Side-chain substitutions in a minibinder against an exostosin GT47 domain-containing protein

The starting design is a 65-residue, three-helix minibinder. Its target is an exostosin GT47 domain-containing protein from flowering plants (Mesangiospermae), possibly represented here by a single domain. All structures are predictions, and every change in binding comes from a computational assessment of them, not from measurement.

Target sequence: MVHEINGRKQEVPGAGSKKSSPVLHALYSSQMLRTAIDDDHNFKSHKDLMKFLKSYIDLISHKYRFWNRTSGADHFLVACHDWATRISPQEITGNSIRSLCNSNAAKGFHIGKDTTLPVTYVRSMEEPTRDLGGKPPSDRPILAFFAGSMHGYLRPILLQYWENRHPDMKIFGPLPRDLAGKKTYREYMKSSKFCICARGYEVHTPRVVEAIFYECVPVIISDNYVPPFFEVLKWEEFAVFVKEKNVPNLGRILSSISEEKYLRLQRGVKAVQRHFIWHKKPIKFDLFHMVLHSVWHIRMLQLKQGLKNGIPR

Starting design: DDDEEREYQALMAGFIYAQGKLTEEQFIALIKLFYPNEEEAKAAVDKYKEKGKEDFEELGFLDRR

Folding the sequences together gives this model.
């Protein structure tokens, strides 16, 4: 997992070297995007969010010499907003590294240049390890669970085929938004072997992180979605990927997974869980460190190839 | 050179902290990456909180009324 990959090829930035890492930061947070939107009652366009990002980069490039020497290649931003790819075009962000939640390889996410970030707003940093896990994996009575609003084209298809169609699958539309409905949602995830992470309007969904927190094996149904930290995590060891066109076969696909394979996948979920927890005080191998490691990993790949492309070291 | 880059890294961390995107403990953890000596880290924490705040206020985002 992360510690194997980190120990095998790449060092944590600044660790184990007498020279400091050249990785520098210009951090752009999805919270800043959300704040800008929230302060504008009419929600401004992509142009307003792009203007904010451009002003930020203009400020640092005027005040300091470090942006201009590489057109930002030793800087990175972090963004979880749906619009992040659209508001951070190369003419604004230059060669900087983007760590993105909305990692759609068909729409503005660049494999080999950008990095991936899990949805960060599923759980607050106040007691982030509260209520992890669920029933023992061999004692989970539900084969598969989904509940949610009919956002996008895929979820209506999922319900058309599976709502009330399989005794072991609990596939629903939206649950009540009150405390009882939220409790029901958590109890289903804690009692299910597989949790369906079907895309909505965008490829990413908080359900992937939720599944990991309740130790429910994520079943990712989201074509072109690049999962979090994919260059350093072996997702096939703790998740099931199902193409969108195979939704009609979902019951057969999941029922064909042996108990032995299910238990291996579930152990994999438990093994990676710590990497998705955003602690108030950073803990080794947590989300804070995974973001830094994934950005450093991409930067080191760029530096190894930069001599061929003329990018300064 | 190395000192100048280290100072810039710490300043960028201070800028992120001023945006409210890090807890104080996360900010300190970043500073300790750049200043592993404990006494230097303590001094850098105070210094780069203030410098980061100055840069963020220059953007004008703290004055939204």
């Amino acid at each position: 997992m992360v510690h194997e990959i980190n120990g095998r090829k790449q060092e944590v930035p600044g660790a184990g070297s007498k020279k400091s890492s050249p990785v520098l930061h210009a951090l752009y947070s999805s919270q800043m995007l959300r704040t800008a939107i929230d302060d504008d009652h009419n929600f401004k366009s992509h142009k307003d969010l792009m203007k904010f990002l451009k002003s930020y980069i203009d400020l640092i490039s005027h005040k300091y010499r470090f942006w201009n020497r590489t057109s930002g290649a030793d800087h990175f931003l972090v963004a979880c907003h749906d619009w992040a790819t659209r508001i951070s075009p190369q003419e604004i962000t230059g060669n900087s590294i983007r760590s993105l939640c909305n990692s759609n390889a068909a729409k503005g996410f660049h494999i080999g240049k950008d990095t991936t970030l899990p949805v960060t707003y599923v759980r607050s940093m106040e007691e982030p390890t509260r209520d992890l896990g669920g029933k023992p994996p061999s004692d989970r009575p539900i084969l598969a669970f989904f509940a949610g609003s009919m956002h996008g084209y895929l979820r209506p298809i999922l319900l058309q085929y599976w709502e009330n169609r399989h005794p072991d699958m609990k596939i629903f539309g939206p649950l009540p938004r009150d405390l009882a409905g939220k409790k029901t949602y958590r109890e289903y995830m804690k009692s299910s072997k597989f949790c369906i992470c079907a895309r909505g309007y965008e490829v990413h969904t908080p359900r992937v992180v939720e599944a990991i927190f309740y130790e429910c094996v994520p079943v990712i149904i989201s074509d072109n979605y690049v999962p979090p930290f994919f260059e350093v995590l072996k997702w096939e060891e703790f998740a099931v990927f199902v193409k969108e066109k195979n939704v009609p076969n979902l019951g057969r696909i999941l029922s064909s997974i042996s108990e032995e394979k299910y238990l291996r996948l579930q152990r994999g979920v438990k093994a990676v869980q710590r990497h998705f927890i955003w602690h108030k005080k950073p803990i080794k191998f947590d989300l804070f460190h995974m973001v830094l490691h994934s950005v450093w990993h991409i930067r080191m790949l760029q530096l190894k190839q930069g001599l061929k492309n003329g990018i300064p070291r | 050179d190395d000192d100048e880059e280290r100072e810039y890294q710490a300043l960028m961390a201070g800028f992120i902290y001023a945006q409210g995107k890090l807890t104080e403990e996360q900010f300190i953890a970043l500073i300790k990456l750049f200043y592993p000596n404990e006494e230097e880290a303590k001094a850098a924490v105070d210094k780069y909180k203030e410098k980061g705040k100055e840069d963020f206020e220059e953007l004008g985002f703290l004055d939204r009324r």

The binder's first helix lies along target Tyr56, Ile60, Tyr64 and Phe66, with salt bridges to Arg65 and Arg69. The following loop and second helix meet the target's His279 to Pro282 loop and Phe288, while the third helix rests against the target helix running from Phe52 to Lys63. Each variant is compared with the parent, meaning the best design at that point.

1. L59K replaces binder Leu59, which packs from the third helix against target Ser55, Tyr56 and Leu59. By the model's reckoning, the variant is a much weaker binder than the parent. The lysine keeps only target Leu59, the pose shifts, and binder Glu58 loses its packing on that same residue. A flexible, charged chain is probably a poor substitute for a branched hydrocarbon on this largely nonpolar patch.

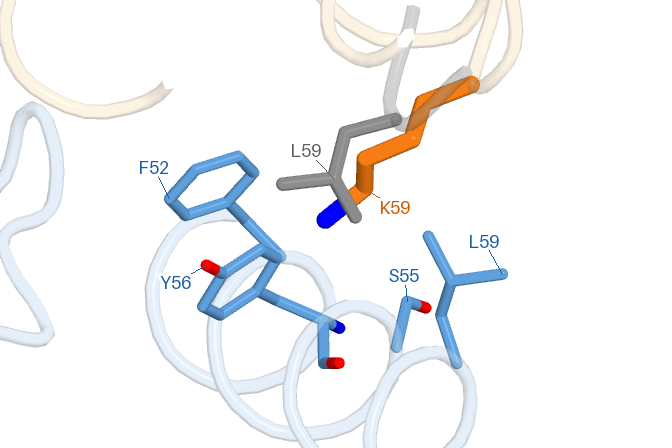
L59K beside target Phe52, Ser55, Tyr56 and Leu59, with the old side chain gray, the new one orange and target residues blue. The close-ups each come from a single predicted structure, whose polar contacts are dashed; the text goes by what most predictions agree on, which may be fewer bonds.

2. I16L alters binder Ile16, a first-helix residue touching target Leu27. The predicted effect on binding is strongly unfavorable. The variant cannot be placed on the target with confidence, so its contacts are unknown. Since the two side chains are isomers, the position of the branch may matter more than hydrophobicity alone.

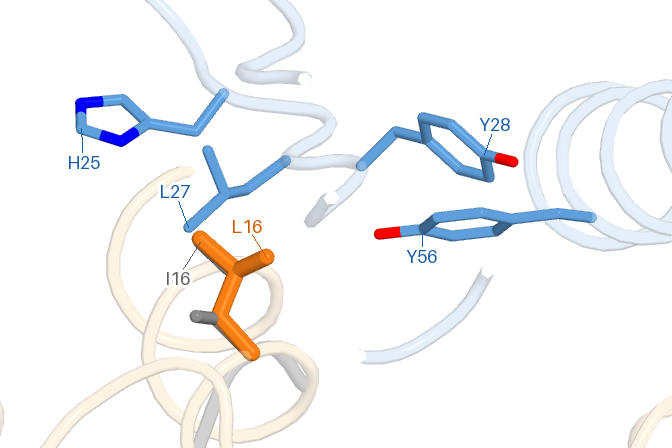
I16L laid onto the parent's pose, near target His25, Leu27, Tyr28 and Tyr56.

3. Q26I replaces binder Gln26 in the second helix, which hydrogen-bonds to the backbone of target His279 and packs on Pro282 and Phe288. Introducing it brings a steep decline in computed binding. Isoleucine retains the packing and adds target Trp278, but cannot form the hydrogen bond; elsewhere, binder Met12 leaves target Ile60 and binder Glu4 gains packing on Arg65. Added nonpolar contact apparently does not compensate for the lost link to the backbone.

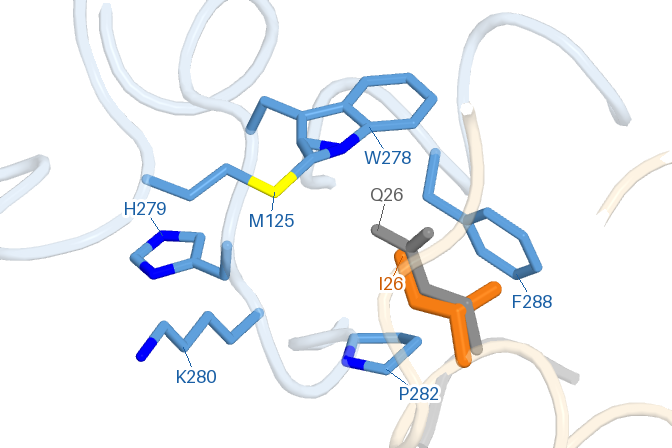
Q26I among target Met125, Trp278, His279, Lys280, Pro282 and Phe288.

4. Y8F removes the hydroxyl from binder Tyr8, which packs from the first helix on target Tyr64, Phe66 and His75 and hydrogen-bonds to the histidine. The variant is predicted to bind far more loosely than the parent. No reliable complex emerges. Because the ring is retained, the likeliest explanation is the missing hydrogen bond to His75.

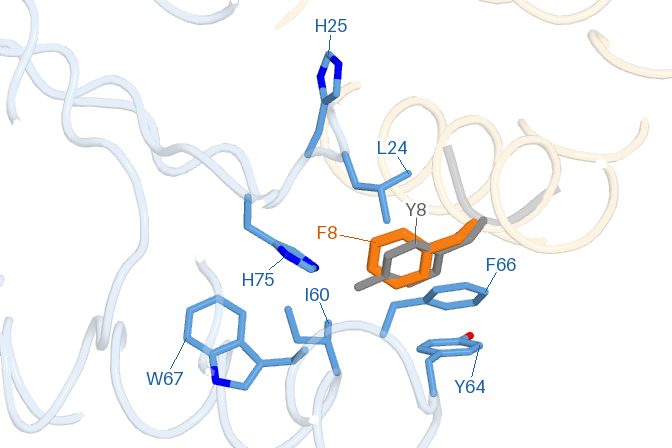
Y8F superimposed on the parent's pose, with target Tyr64, Phe66, His75 and their neighbors.

5. Q9V changes binder Gln9, which only grazes target Val23 and Leu24 from the first helix. As modeled, the substitution appears to impair binding. Valine packs on target Leu24 and His25, and binder Glu5 no longer sits close to the like-charged target Asp74. Both changes look helpful, so the contacts do not explain the decline, although a polar side chain may suit this edge of the site better.

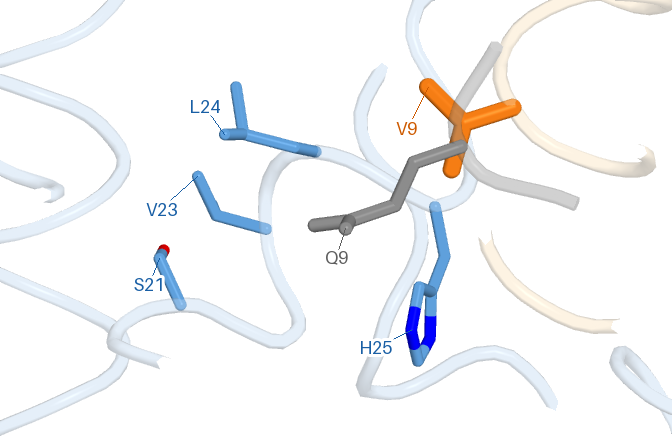
Q9V next to target Ser21, Val23, Leu24 and His25.

6. F15L shrinks binder Phe15, a first-helix residue packed on target Tyr56 and Leu59. Against the parent, predicted binding is better, and this variant becomes the new parent. Leucine keeps Tyr56 and gives up target Leu59. The gain therefore does not come from additional contact; a smaller nonpolar side chain may simply fit more comfortably against the target helix.

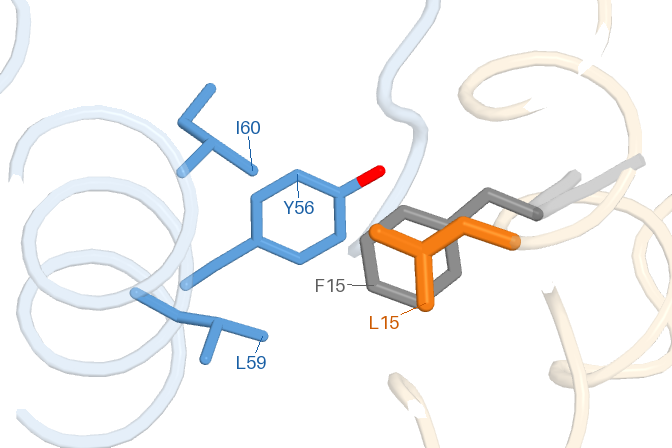
F15L facing target Tyr56, Leu59 and Ile60.

7. L15R replaces the newly installed binder Leu15, which rests on target Tyr56. The model reckons this variant a far weaker binder than the parent. Its placement on the target is uncertain. Arginine would bring length and charge to a nonpolar surface near target Lys63, and the comparison of phenylalanine, leucine and arginine suggests that the position prefers a compact hydrophobic residue.

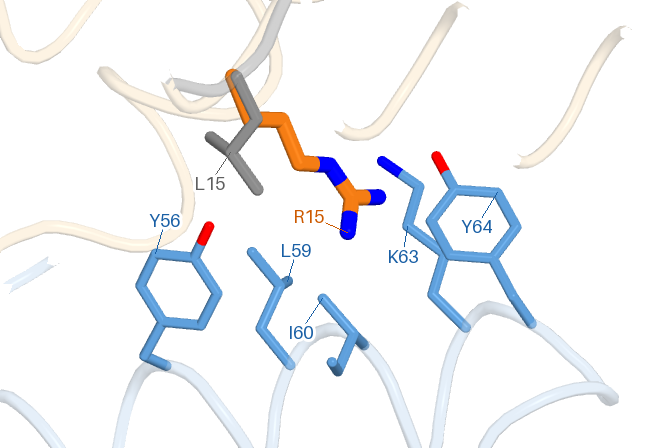
L15R laid onto the parent's pose, near target Tyr56, Leu59, Ile60, Lys63 and Tyr64.

8. Y8R exchanges binder Tyr8, which in the current parent packs on target His25, Tyr64, Phe66 and His75 and still hydrogen-bonds to His75. Its computed effect on binding is heavily unfavorable. The prediction settles on no dependable arrangement. Arginine can donate hydrogen bonds but lacks the ring, whereas phenylalanine has the ring without the hydroxyl, so this aromatic pocket seems to need both features.

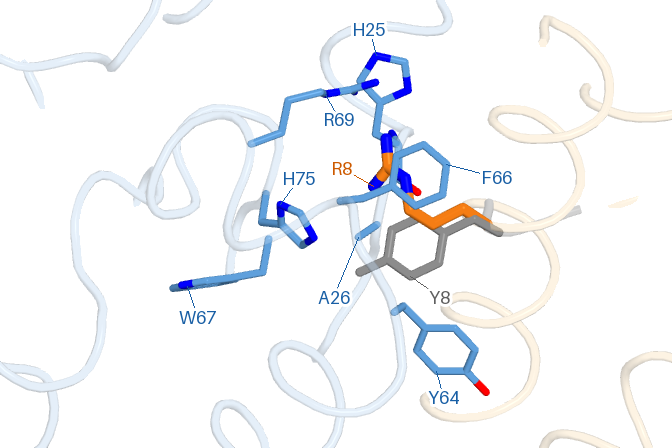
Y8R overlaid on the parent's pose, among target His25, Tyr64, Phe66, Arg69 and His75.

9. L30F enlarges binder Leu30, which packs from the second helix on target Phe288. Making this substitution gives no appreciable shift in predicted binding, and the parent is retained. Phenylalanine touches both Phe288 and Leu292, and binder Met12 gains contact with target Tyr64. The patch appears to accommodate either nonpolar side chain without rewarding the extra bulk.

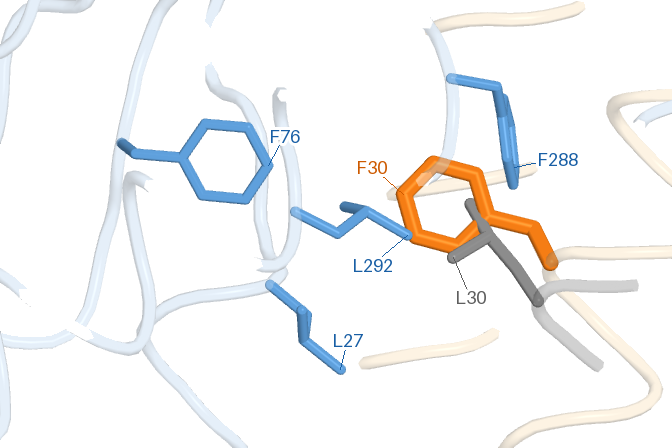
L30F beside target Leu27, Phe76, Phe288 and Leu292.

10. K21E reverses the charge of binder Lys21, a loop residue that only brushes target Ser29, Met32 and Thr35. The variant is expected to bind much more loosely than the parent. It yields no trustworthy bound structure. Such light contacts do not account for so large an effect, though adding negative charge to an already acidic binder could contribute.

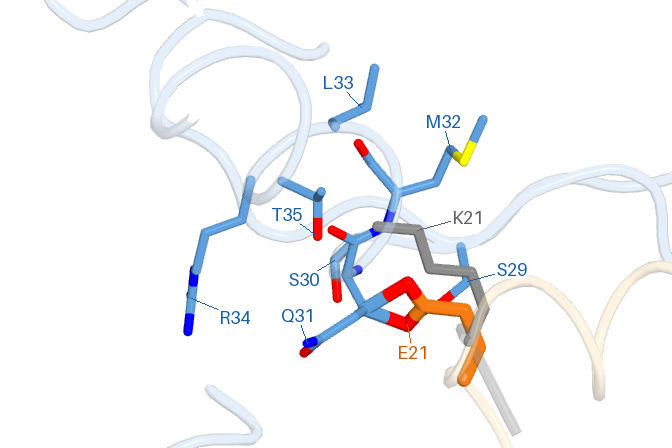
K21E alongside the target stretch from Ser29 to Thr35.

11. D55Y replaces binder Asp55 in the third helix, which forms a salt bridge with target Lys63 and a hydrogen bond with Tyr64. In the model, it appears to impair binding severely. Tyrosine packs on target Ile60, Lys63 and Tyr64 but makes neither polar interaction, and the pose shifts. Binder Leu59 trades target Ser55 for target Leu59, while binder Asp63 loses a backbone hydrogen bond to Lys51. The ring probably both removes a useful charge pair and displaces the helix.

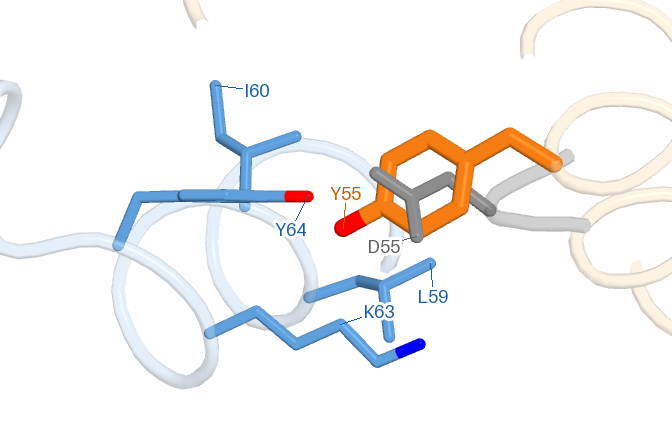
D55Y against target Leu59, Ile60, Lys63 and Tyr64.

12. E25I changes binder Glu25, which lies against target Lys280 and Lys281 early in the second helix. Relative to the parent, predicted binding is far worse. Isoleucine touches the same lysines, but packing is lost between binder Thr23 and target Met125, binder Gln26 and target Trp278, and binder Glu4 and target Phe66. Although the parent shows no salt bridge here, an acidic residue plausibly complements this positive loop better than a hydrocarbon does.

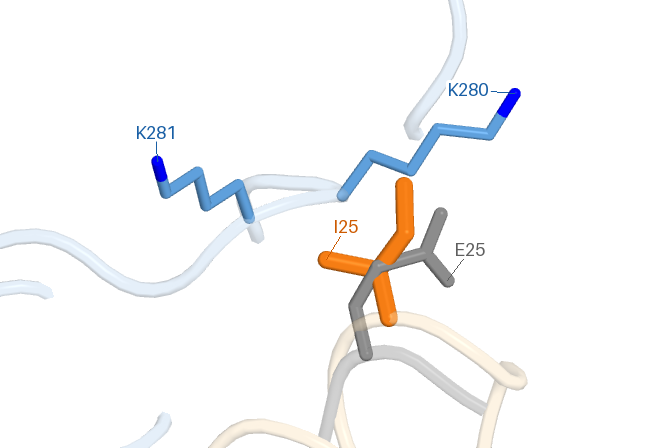
E25I beside target Lys280 and Lys281.

13. E4R reverses the charge of binder Glu4, which forms a salt bridge with target Arg65 and packs on Phe66 near the start of the first helix. By the model's estimate, the variant binds much more weakly than the parent. It has no well-defined position on the target. Arginine facing arginine would presumably turn an attraction into a repulsion.

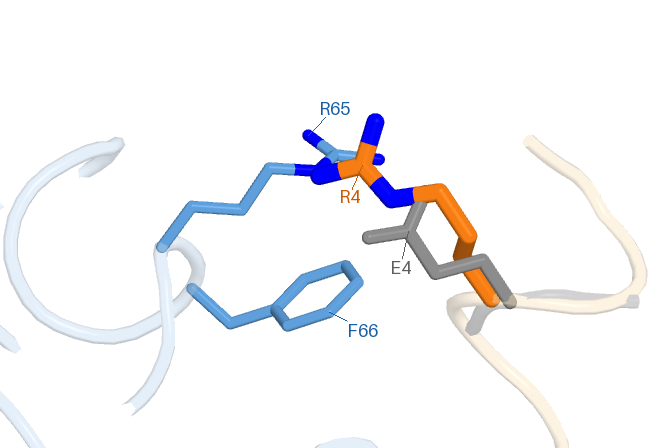
E4R laid onto the parent's pose, next to target Arg65 and Phe66.

14. Q9M replaces binder Gln9, which in the current parent hydrogen-bonds to the backbone of target Leu24 and packs on His25. The predicted effect on binding is sharply unfavorable. The complex cannot be modeled with confidence. Methionine has similar reach but, like valine, lacks the amide, so both results are consistent with a preference for a polar group beside this target loop.

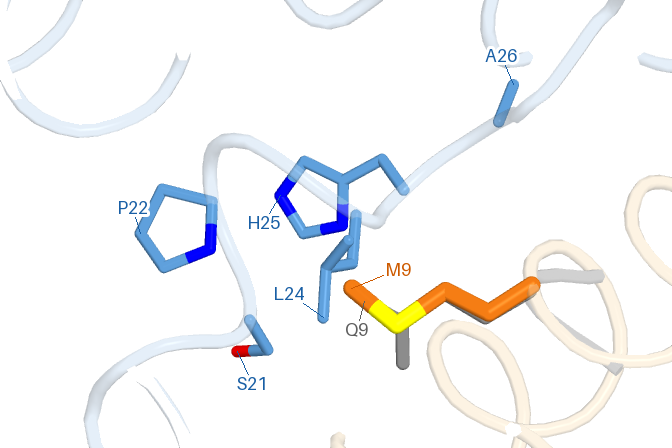
Q9M superimposed on the parent's pose, near target Ser21, Pro22, Leu24, His25 and Ala26.

15. E5Y replaces binder Glu5, a first-helix residue that packs on target Phe66 and forms a salt bridge with Arg69. Introducing it brings an improvement in predicted binding, and the substitution is kept. Tyrosine packs on target Val23, Phe66 and Arg69 and hydrogen-bonds to the Val23 backbone, while binder Met12 gains Tyr64. These interactions seem to outweigh the lost salt bridge, and removing an acid from the vicinity of target Asp74 may also help.

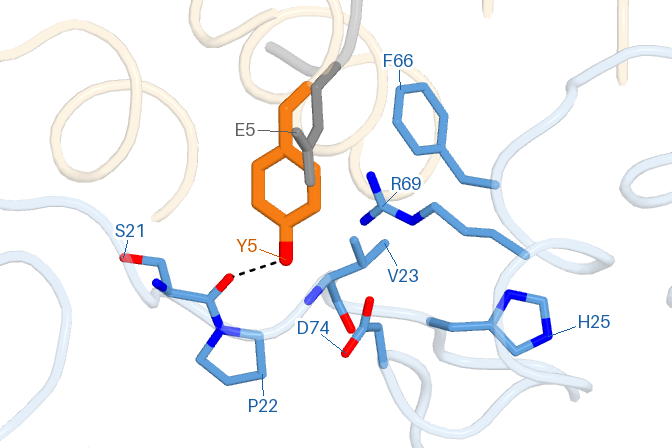
E5Y among target Val23, Phe66, Arg69, Asp74 and neighboring residues.

The best design overall carries F15L and E5Y. It is predicted to bind far better than the starting design, and its interface is modeled with confidence.

Final design: DDDEYREYQALMAGLIYAQGKLTEEQFIALIKLFYPNEEEAKAAVDKYKEKGKEDFEELGFLDRR

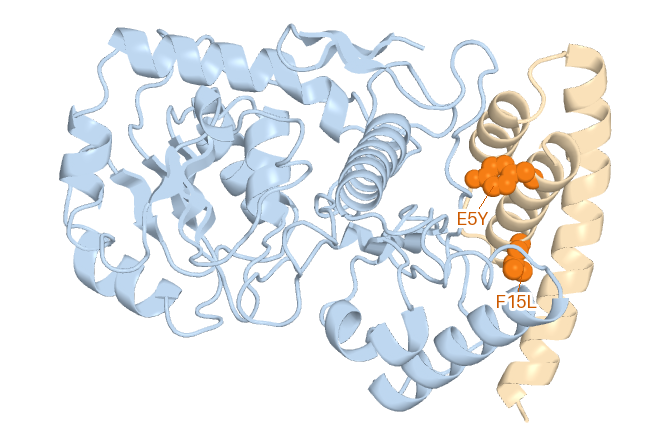
The final complex, with the target pale blue, the binder pale orange and the side chains that differ from the start as orange spheres.

Against this target, the predictions favor a first helix with tyrosines at binder positions 5 and 8, each combining ring packing around target Phe66 with a hydrogen bond, to the Val23 backbone and His75 respectively. They favor nonpolar side chains of particular shape near target Tyr56 and the Ala26 to Leu27 stretch: leucine at binder positions 15 and 59, and isoleucine at 16. Binder position 30, on target Phe288, accepts leucine or phenylalanine.

Around this packing, the predictions favor acidic residues at binder positions 4, 25 and 55, facing target Arg65, Lys281 and Lys63. They also favor glutamine at 26 for the His279 backbone, glutamine at 9 and, for less evident reasons, lysine at 21. The changes to avoid are placing charge on the nonpolar patches, reversing the charge at 4 or 21, and exchanging a polar interaction for hydrophobic contact alone.